# Side-chain swaps in a minibinder for a Nisaea response regulator

The target, a response regulator from Nisaea or possibly one domain of it: MEQSQSNVHHRNDTVEQVILVVDDEPEICDYVETVAEEMGIAAVTSVTAKQFMQLYGTTRPAGIVMDIVMPDMDGIELVQWLGEQGHGIPVLLMSGYTPTYADSLVDIAKGCGVRISGRLTKPFAIDDLEAALTALVRPQVSDAQPGTGASDT

The starting design, a 64-residue minibinder: QSKYEVNRELYELLLPYAEEFLKKGNLEQFVDAVFKKEEFKKYPPRHVRILARYAWKVAKARQQ

All structures and binding effects here are inferred by computation, not observed.

The target site is acidic. One helical stretch, from Glu27 to Met39, presents several carboxylates around Tyr31 and Thr34. Nearby, the loop of Pro123, Phe124 and Ala125 leads into a helix bearing Ile126, Asp127 and Glu130.

The binder's first helix meets that loop through Tyr4 and the target's Ile126 through Asn7. Its third helix surrounds Ile126 with His47, Ile50 and Leu51, lays Tyr54 against Tyr31, and offers arginines and a lysine to the carboxylates. Each candidate makes its swaps in the running best, initially the starting design.

## L51I/K57S

The L51I/K57S variant is predicted to bind far less tightly than the starting design. Binder Leu51 rests against target Ile126, while binder Lys57 pairs with Glu33 and hydrogen-bonds to Thr34. Isoleucine branches closer to the backbone, and serine is short and uncharged. Either could contribute, but the variant has no reliable placement to inspect.

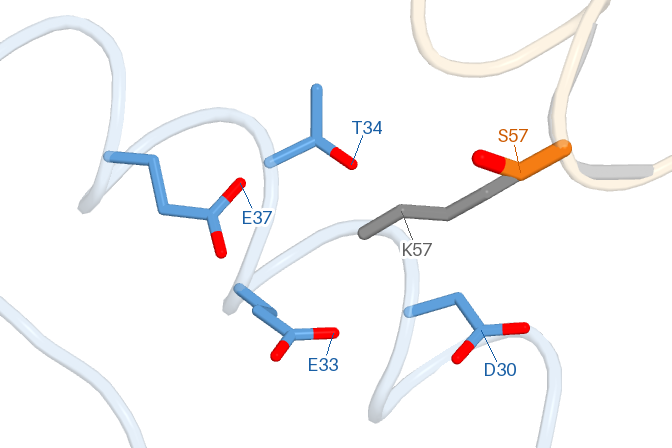
K57S near target Asp30, Glu33, Thr34 and Glu37, overlaid on the earlier pose, with the old side chain gray, the new one orange and target residues blue. Dashes in these pictures mark polar contacts in a single prediction; the description keeps to bonds found in a majority of the models.

## E28D/Q63S

The model says E28D/Q63S strengthens the interface. Neither binder position, in the second and third helices respectively, keeps contact with the target before or after, so direct contacts do not explain the gain. This becomes the running best.

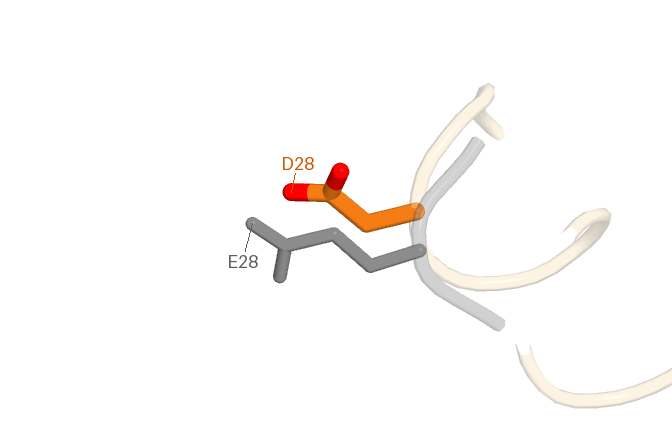
E28D, with no target residue close enough to draw.

## K3Y/K57F

Carrying K3Y/K57F, the binder is expected to attach much less firmly, and its position becomes uncertain. In the running best, Lys3 only grazes target Ala125 and Asp127, but Lys57 bridges to Glu33 and Glu37. Phenylalanine cannot form those salt bridges, a plausible cost.

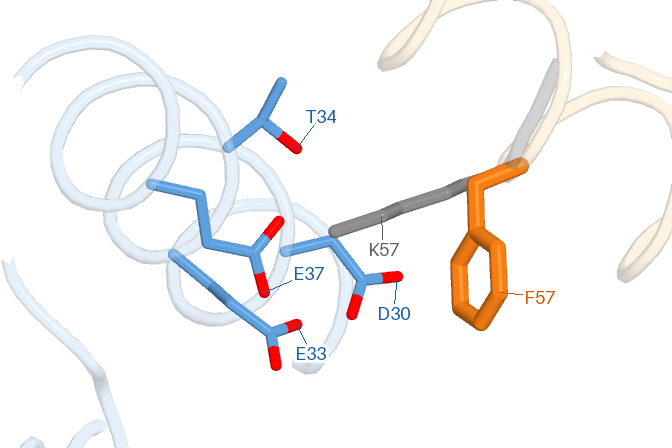
K57F overlaid on the earlier pose, near target Asp30, Glu33, Thr34 and Glu37.

## I50L/R53A

I50L/R53A is flagged for a large predicted affinity loss, with no dependable docking. Binder Ile50 fits against target Glu38 and Ile126, and binder Arg53 pairs with Glu37 and Glu38. Altered branching and lost charge are both suspects.

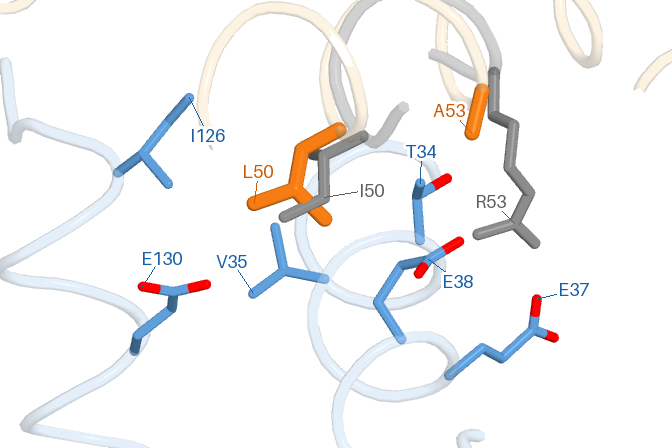
I50L/R53A among target Thr34, Val35, Glu37, Glu38, Ile126 and Glu130.

## Y4R/L51W

With Y4R/L51W, computed binding gets much worse, and no clear arrangement emerges. Binder Tyr4 covers target Pro123, Phe124 and Ala125, a nonpolar surface probably better suited to a ring than to arginine. Tryptophan may also crowd Leu51's place beside target Ile126.

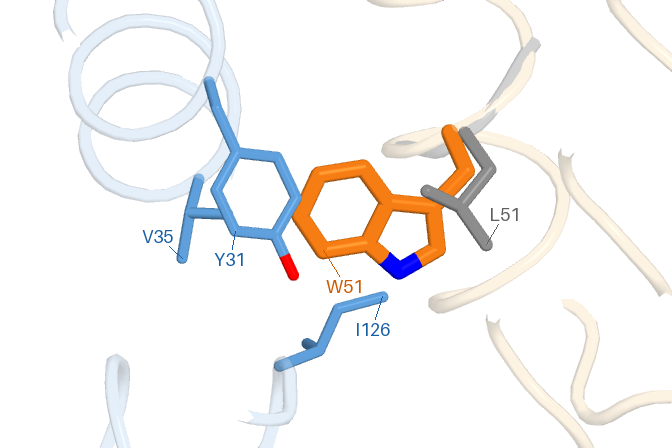
L51W overlaid on the earlier pose, near target Tyr31, Val35 and Ile126.

## L51R/R53Y

The L51R/R53Y complex is predicted to be far looser than the running best, and its geometry is unresolved. The swaps put charge where leucine met target Ile126 and remove it beside Glu37 and Glu38. Both look like chemical mismatches.

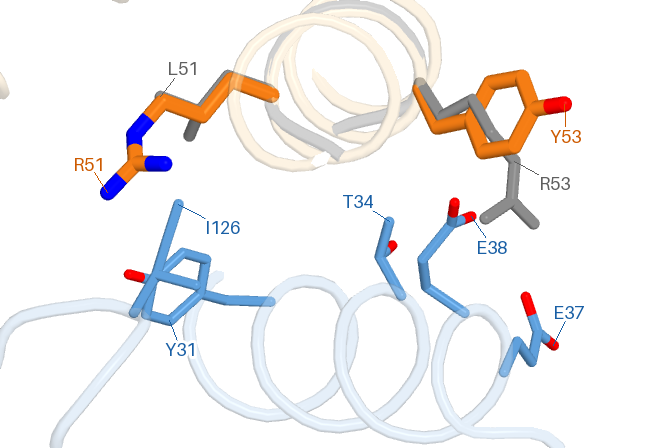
L51R/R53Y overlaid on the earlier pose, near target Tyr31, Thr34, Glu37, Glu38 and Ile126.

## R49Q/Y54F

The model says R49Q/Y54F greatly weakens the interface. Binder Gln49 merely brushes target Glu38, where arginine formed a salt bridge. Phe54 still lies against target Asp30, Tyr31 and Thr34 but lacks the hydroxyl to hydrogen-bond with Glu27's backbone. Binder residues 4, 53 and 57 also lose some packing. Keeping the ring is evidently not enough in this pair.

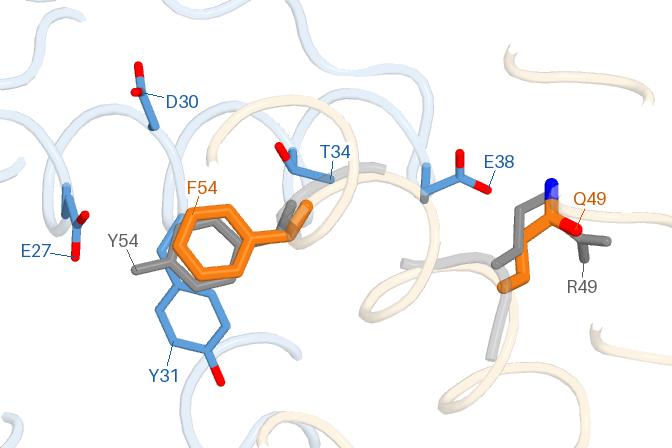
R49Q/Y54F beside target Glu27, Asp30, Tyr31, Thr34 and Glu38.

## R49A/L51Y

With R49A/L51Y, the binder should attach far less firmly, according to a prediction that cannot place it reliably. Alanine gives up the salt bridge to target Glu38, and tyrosine may be too bulky beside target Ile126.

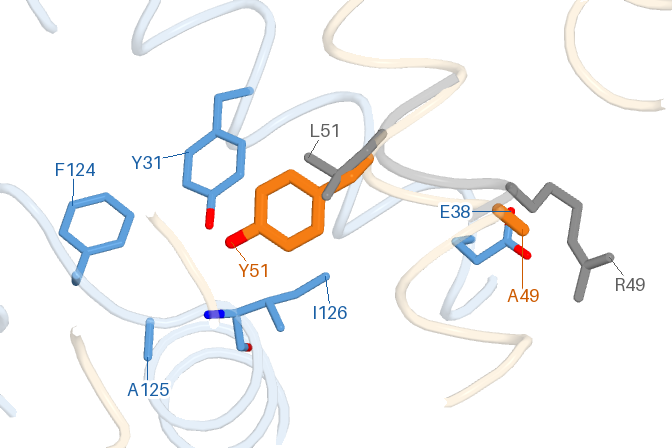
R49A/L51Y near target Tyr31, Glu38, Phe124, Ala125 and Ile126.

## R49N/Y54S

The flag on R49N/Y54S is a steep predicted drop in affinity, again without a settled pose. Asparagine has no charge for target Glu38. Serine keeps a hydroxyl but probably cannot reach target Glu27's backbone or cover Tyr31.

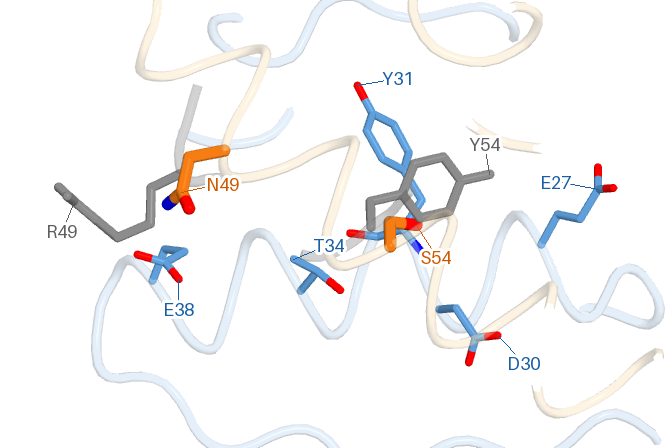
R49N/Y54S beside target Glu27, Asp30, Tyr31, Thr34 and Glu38.

## R53F/R62K

When it comes to R53F/R62K, modelled binding gets much worse and the docking is doubtful. Binder Arg62 only skims target Glu27, and lysine preserves its charge. Losing Arg53's salt bridges to target Glu37 and Glu38 seems the likelier cause, though the swaps are not separated.

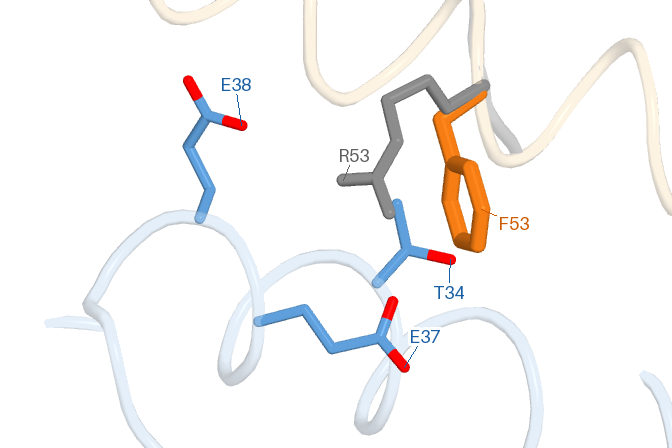
R53F overlaid on the earlier pose, near target Thr34, Glu37 and Glu38.

## L27P/R53K

The L27P/R53K variant is predicted to bind more tightly than the running best. Binder Lys53 keeps the salt bridge to target Glu38 but lets go of Thr34 and Glu37, and binder Lys57 slips off Asp30. Position 27, in the binder's second helix, has no lasting target contact with either side chain. The contacts do not account for the gain, and neither swap can claim it alone. Both are carried forward.

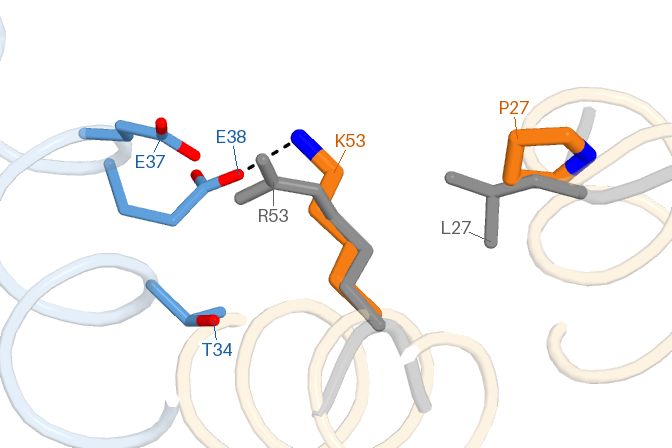
L27P/R53K, with target Thr34, Glu37 and Glu38.

## N7G/I50V

The model says N7G/I50V severely weakens the interface, leaving the pose undetermined. Glycine removes the side chain that hydrogen-bonds to target Ile126's backbone, and valine shortens another that touches Ile126. Together they may leave that residue poorly covered.

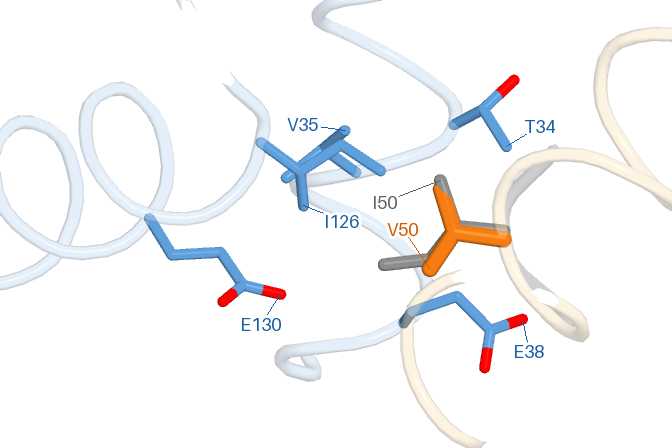
I50V among target Thr34, Val35, Glu38, Ile126 and Glu130.

## Y4M/N7V

Carrying Y4M/N7V, the binder is computed to attach much less firmly, and in a different pose. Met4 leaves the target loop for Val35, Met39, Ile126 and Glu130, while Val7 meets target Glu38. The original ring and backbone hydrogen bond may together help position the first helix.

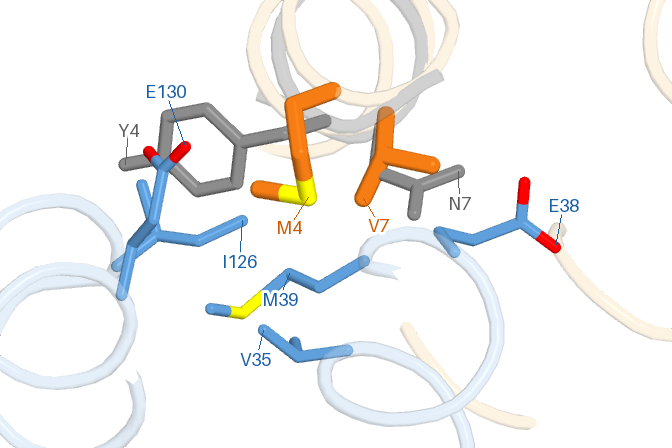
Y4M/N7V with the old binder overlaid on the new pose, near target Val35, Glu38, Met39, Ile126 and Glu130.

## N7D

N7D is flagged for a predicted affinity gain. Binder Asp7 retains asparagine's packing and backbone hydrogen bond with target Ile126, and binder Lys57 regains target Asp30. Ile126 lies near the start of a helix, where exposed backbone NH groups often welcome a carboxylate. That may explain why added negative charge helps against an acidic target. This becomes the running best.

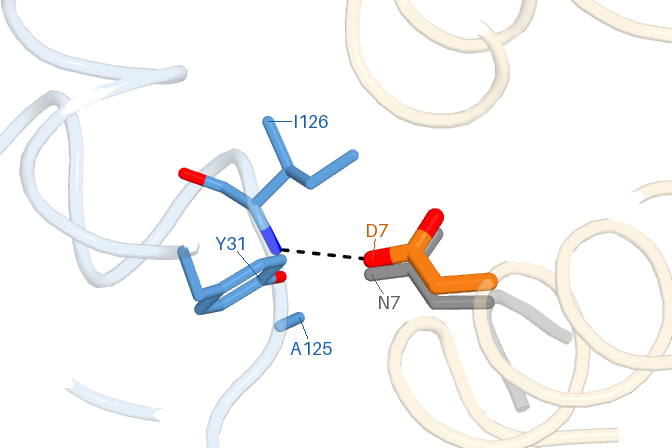
N7D beside target Tyr31, Ala125 and Ile126.

## K3P/Y11F

As for K3P/Y11F, predicted binding gets much worse. Binder Pro3 keeps lysine's faint touch on target Ala125 but not Asp127, and position 11 has no persistent target contact either way. Such small contact changes do not explain the loss, though proline might disturb the first helix.

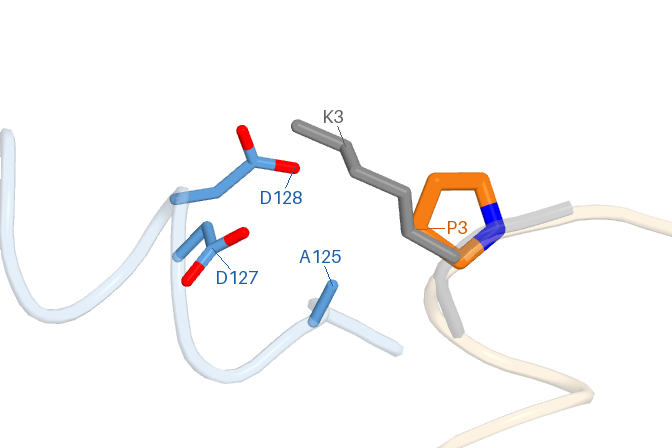
K3P near target Ala125, Asp127 and Asp128.

## K3E/Y54R

The K3E/Y54R complex is predicted to hold far less tightly than the running best. Binder Glu3 brings like charge close to target Asp127 and Asp128. Arg54 retains target Tyr31 but loses Asp30, Thr34 and the hydrogen bond to Glu27. Binder Leu51 picks up Tyr31, while Lys57 loses Asp30. Repulsion and the missing tyrosine may both contribute.

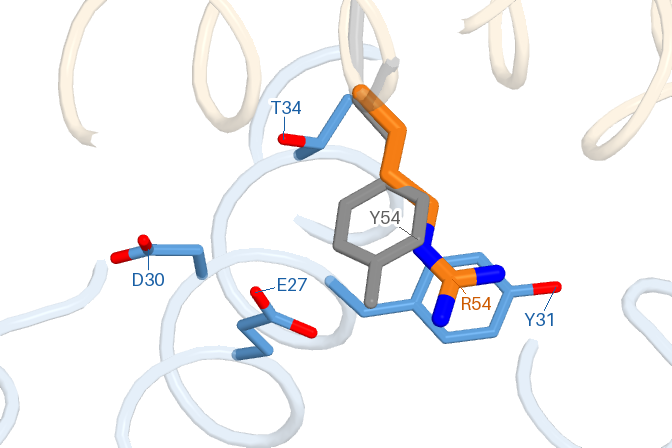
Y54R beside target Glu27, Asp30, Tyr31 and Thr34.

## K3P/V6R

The model says K3P/V6R weakens the interface. Binder Pro3 again only grazes target Ala125, Arg6 engages the target no more steadily than valine did, and Lys57 loses target Asp30. Both proline candidates fall back, which casts suspicion on K3P without isolating it.

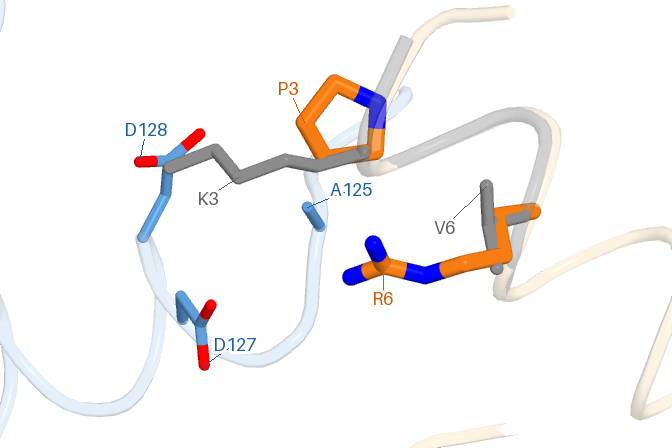
K3P/V6R near target Ala125, Asp127 and Asp128.

## P44K

Carrying P44K, the binder is expected to attach with about equal firmness. Lysine in this binder loop forms a salt bridge to target Asp127, where proline had no regular contact. Exposed ion pairs often add little because water competes for both charges. The swap is not kept.

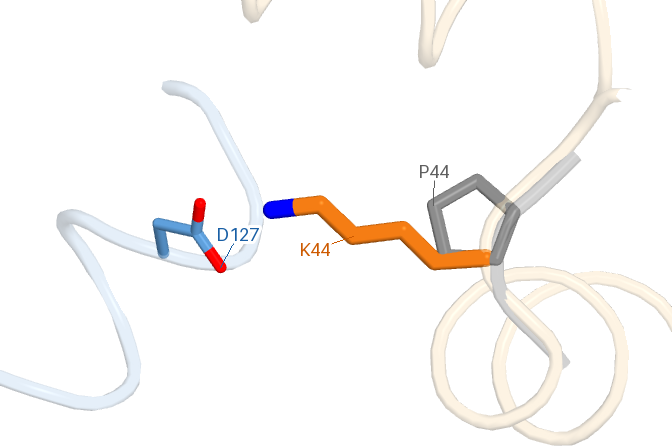
P44K beside target Asp127.

## K53Y

The flag on K53Y is a predicted affinity loss. Binder Lys53's salt bridge to target Glu38 gives way to a glancing tyrosine contact with Thr34. This lone swap supports the inference that position 53 needs positive charge, consistent with the earlier alanine, tyrosine and phenylalanine candidates.

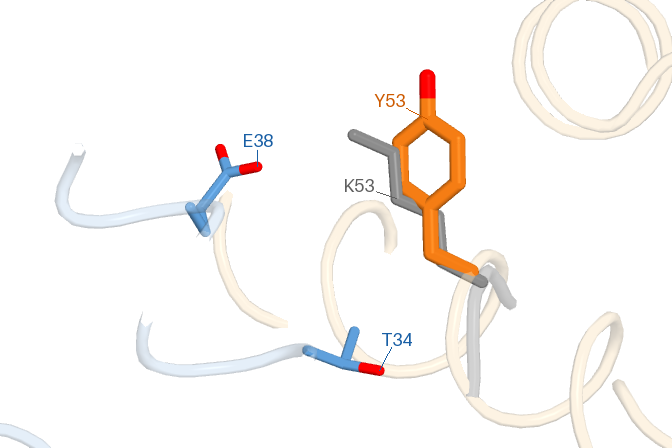
K53Y near target Thr34 and Glu38.

## The resulting design

The overall best carries N7D/L27P/E28D/R53K/Q63S: QSKYEVDRELYELLLPYAEEFLKKGNPDQFVDAVFKKEEFKKYPPRHVRILAKYAWKVAKARSQ

It is predicted to bind far better than the starting design, with a confidently modelled interface.

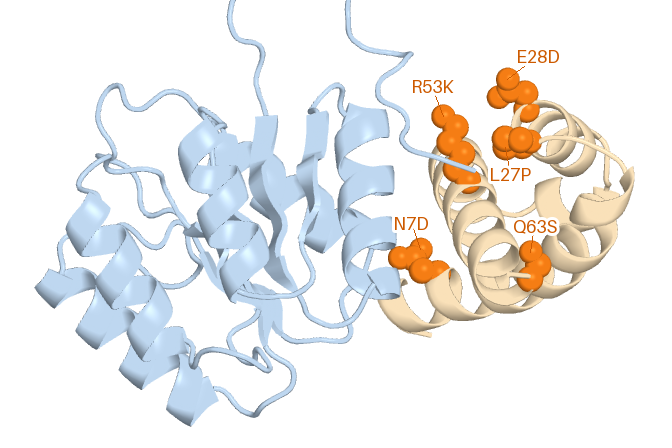
The whole final complex, with the target pale blue, the binder pale orange and side chains that differ from the start as orange spheres.

## What this target wants from a binder

The predictions favor a close fit around target Ile126, supplied by binder His47, Ile50 and Leu51, with His47 also hydrogen-bonding to Asp127. At position 7 they prefer aspartate to asparagine for meeting Ile126's backbone. They favor Tyr4 over the target's nonpolar loop, and Tyr54 with its ring against target Tyr31 and its hydroxyl toward Glu27's backbone.

Around this core, they favor long, positive side chains. Binder Arg49 and Lys53 pair with target Glu38, Lys57 with Glu33 and Glu37, Arg46 with Glu130, and Arg62 with Glu27. An extra lysine at position 44 brings no clear benefit.

The predictions argue against removing the charge at binder positions 49, 53 or 57, reshaping Ile50 or Leu51, replacing Tyr4 or Tyr54, and putting proline or glutamate at position 3. Most of these cautions come from paired swaps, so the firmest single-position lessons are aspartate at 7 and lysine over tyrosine at 53.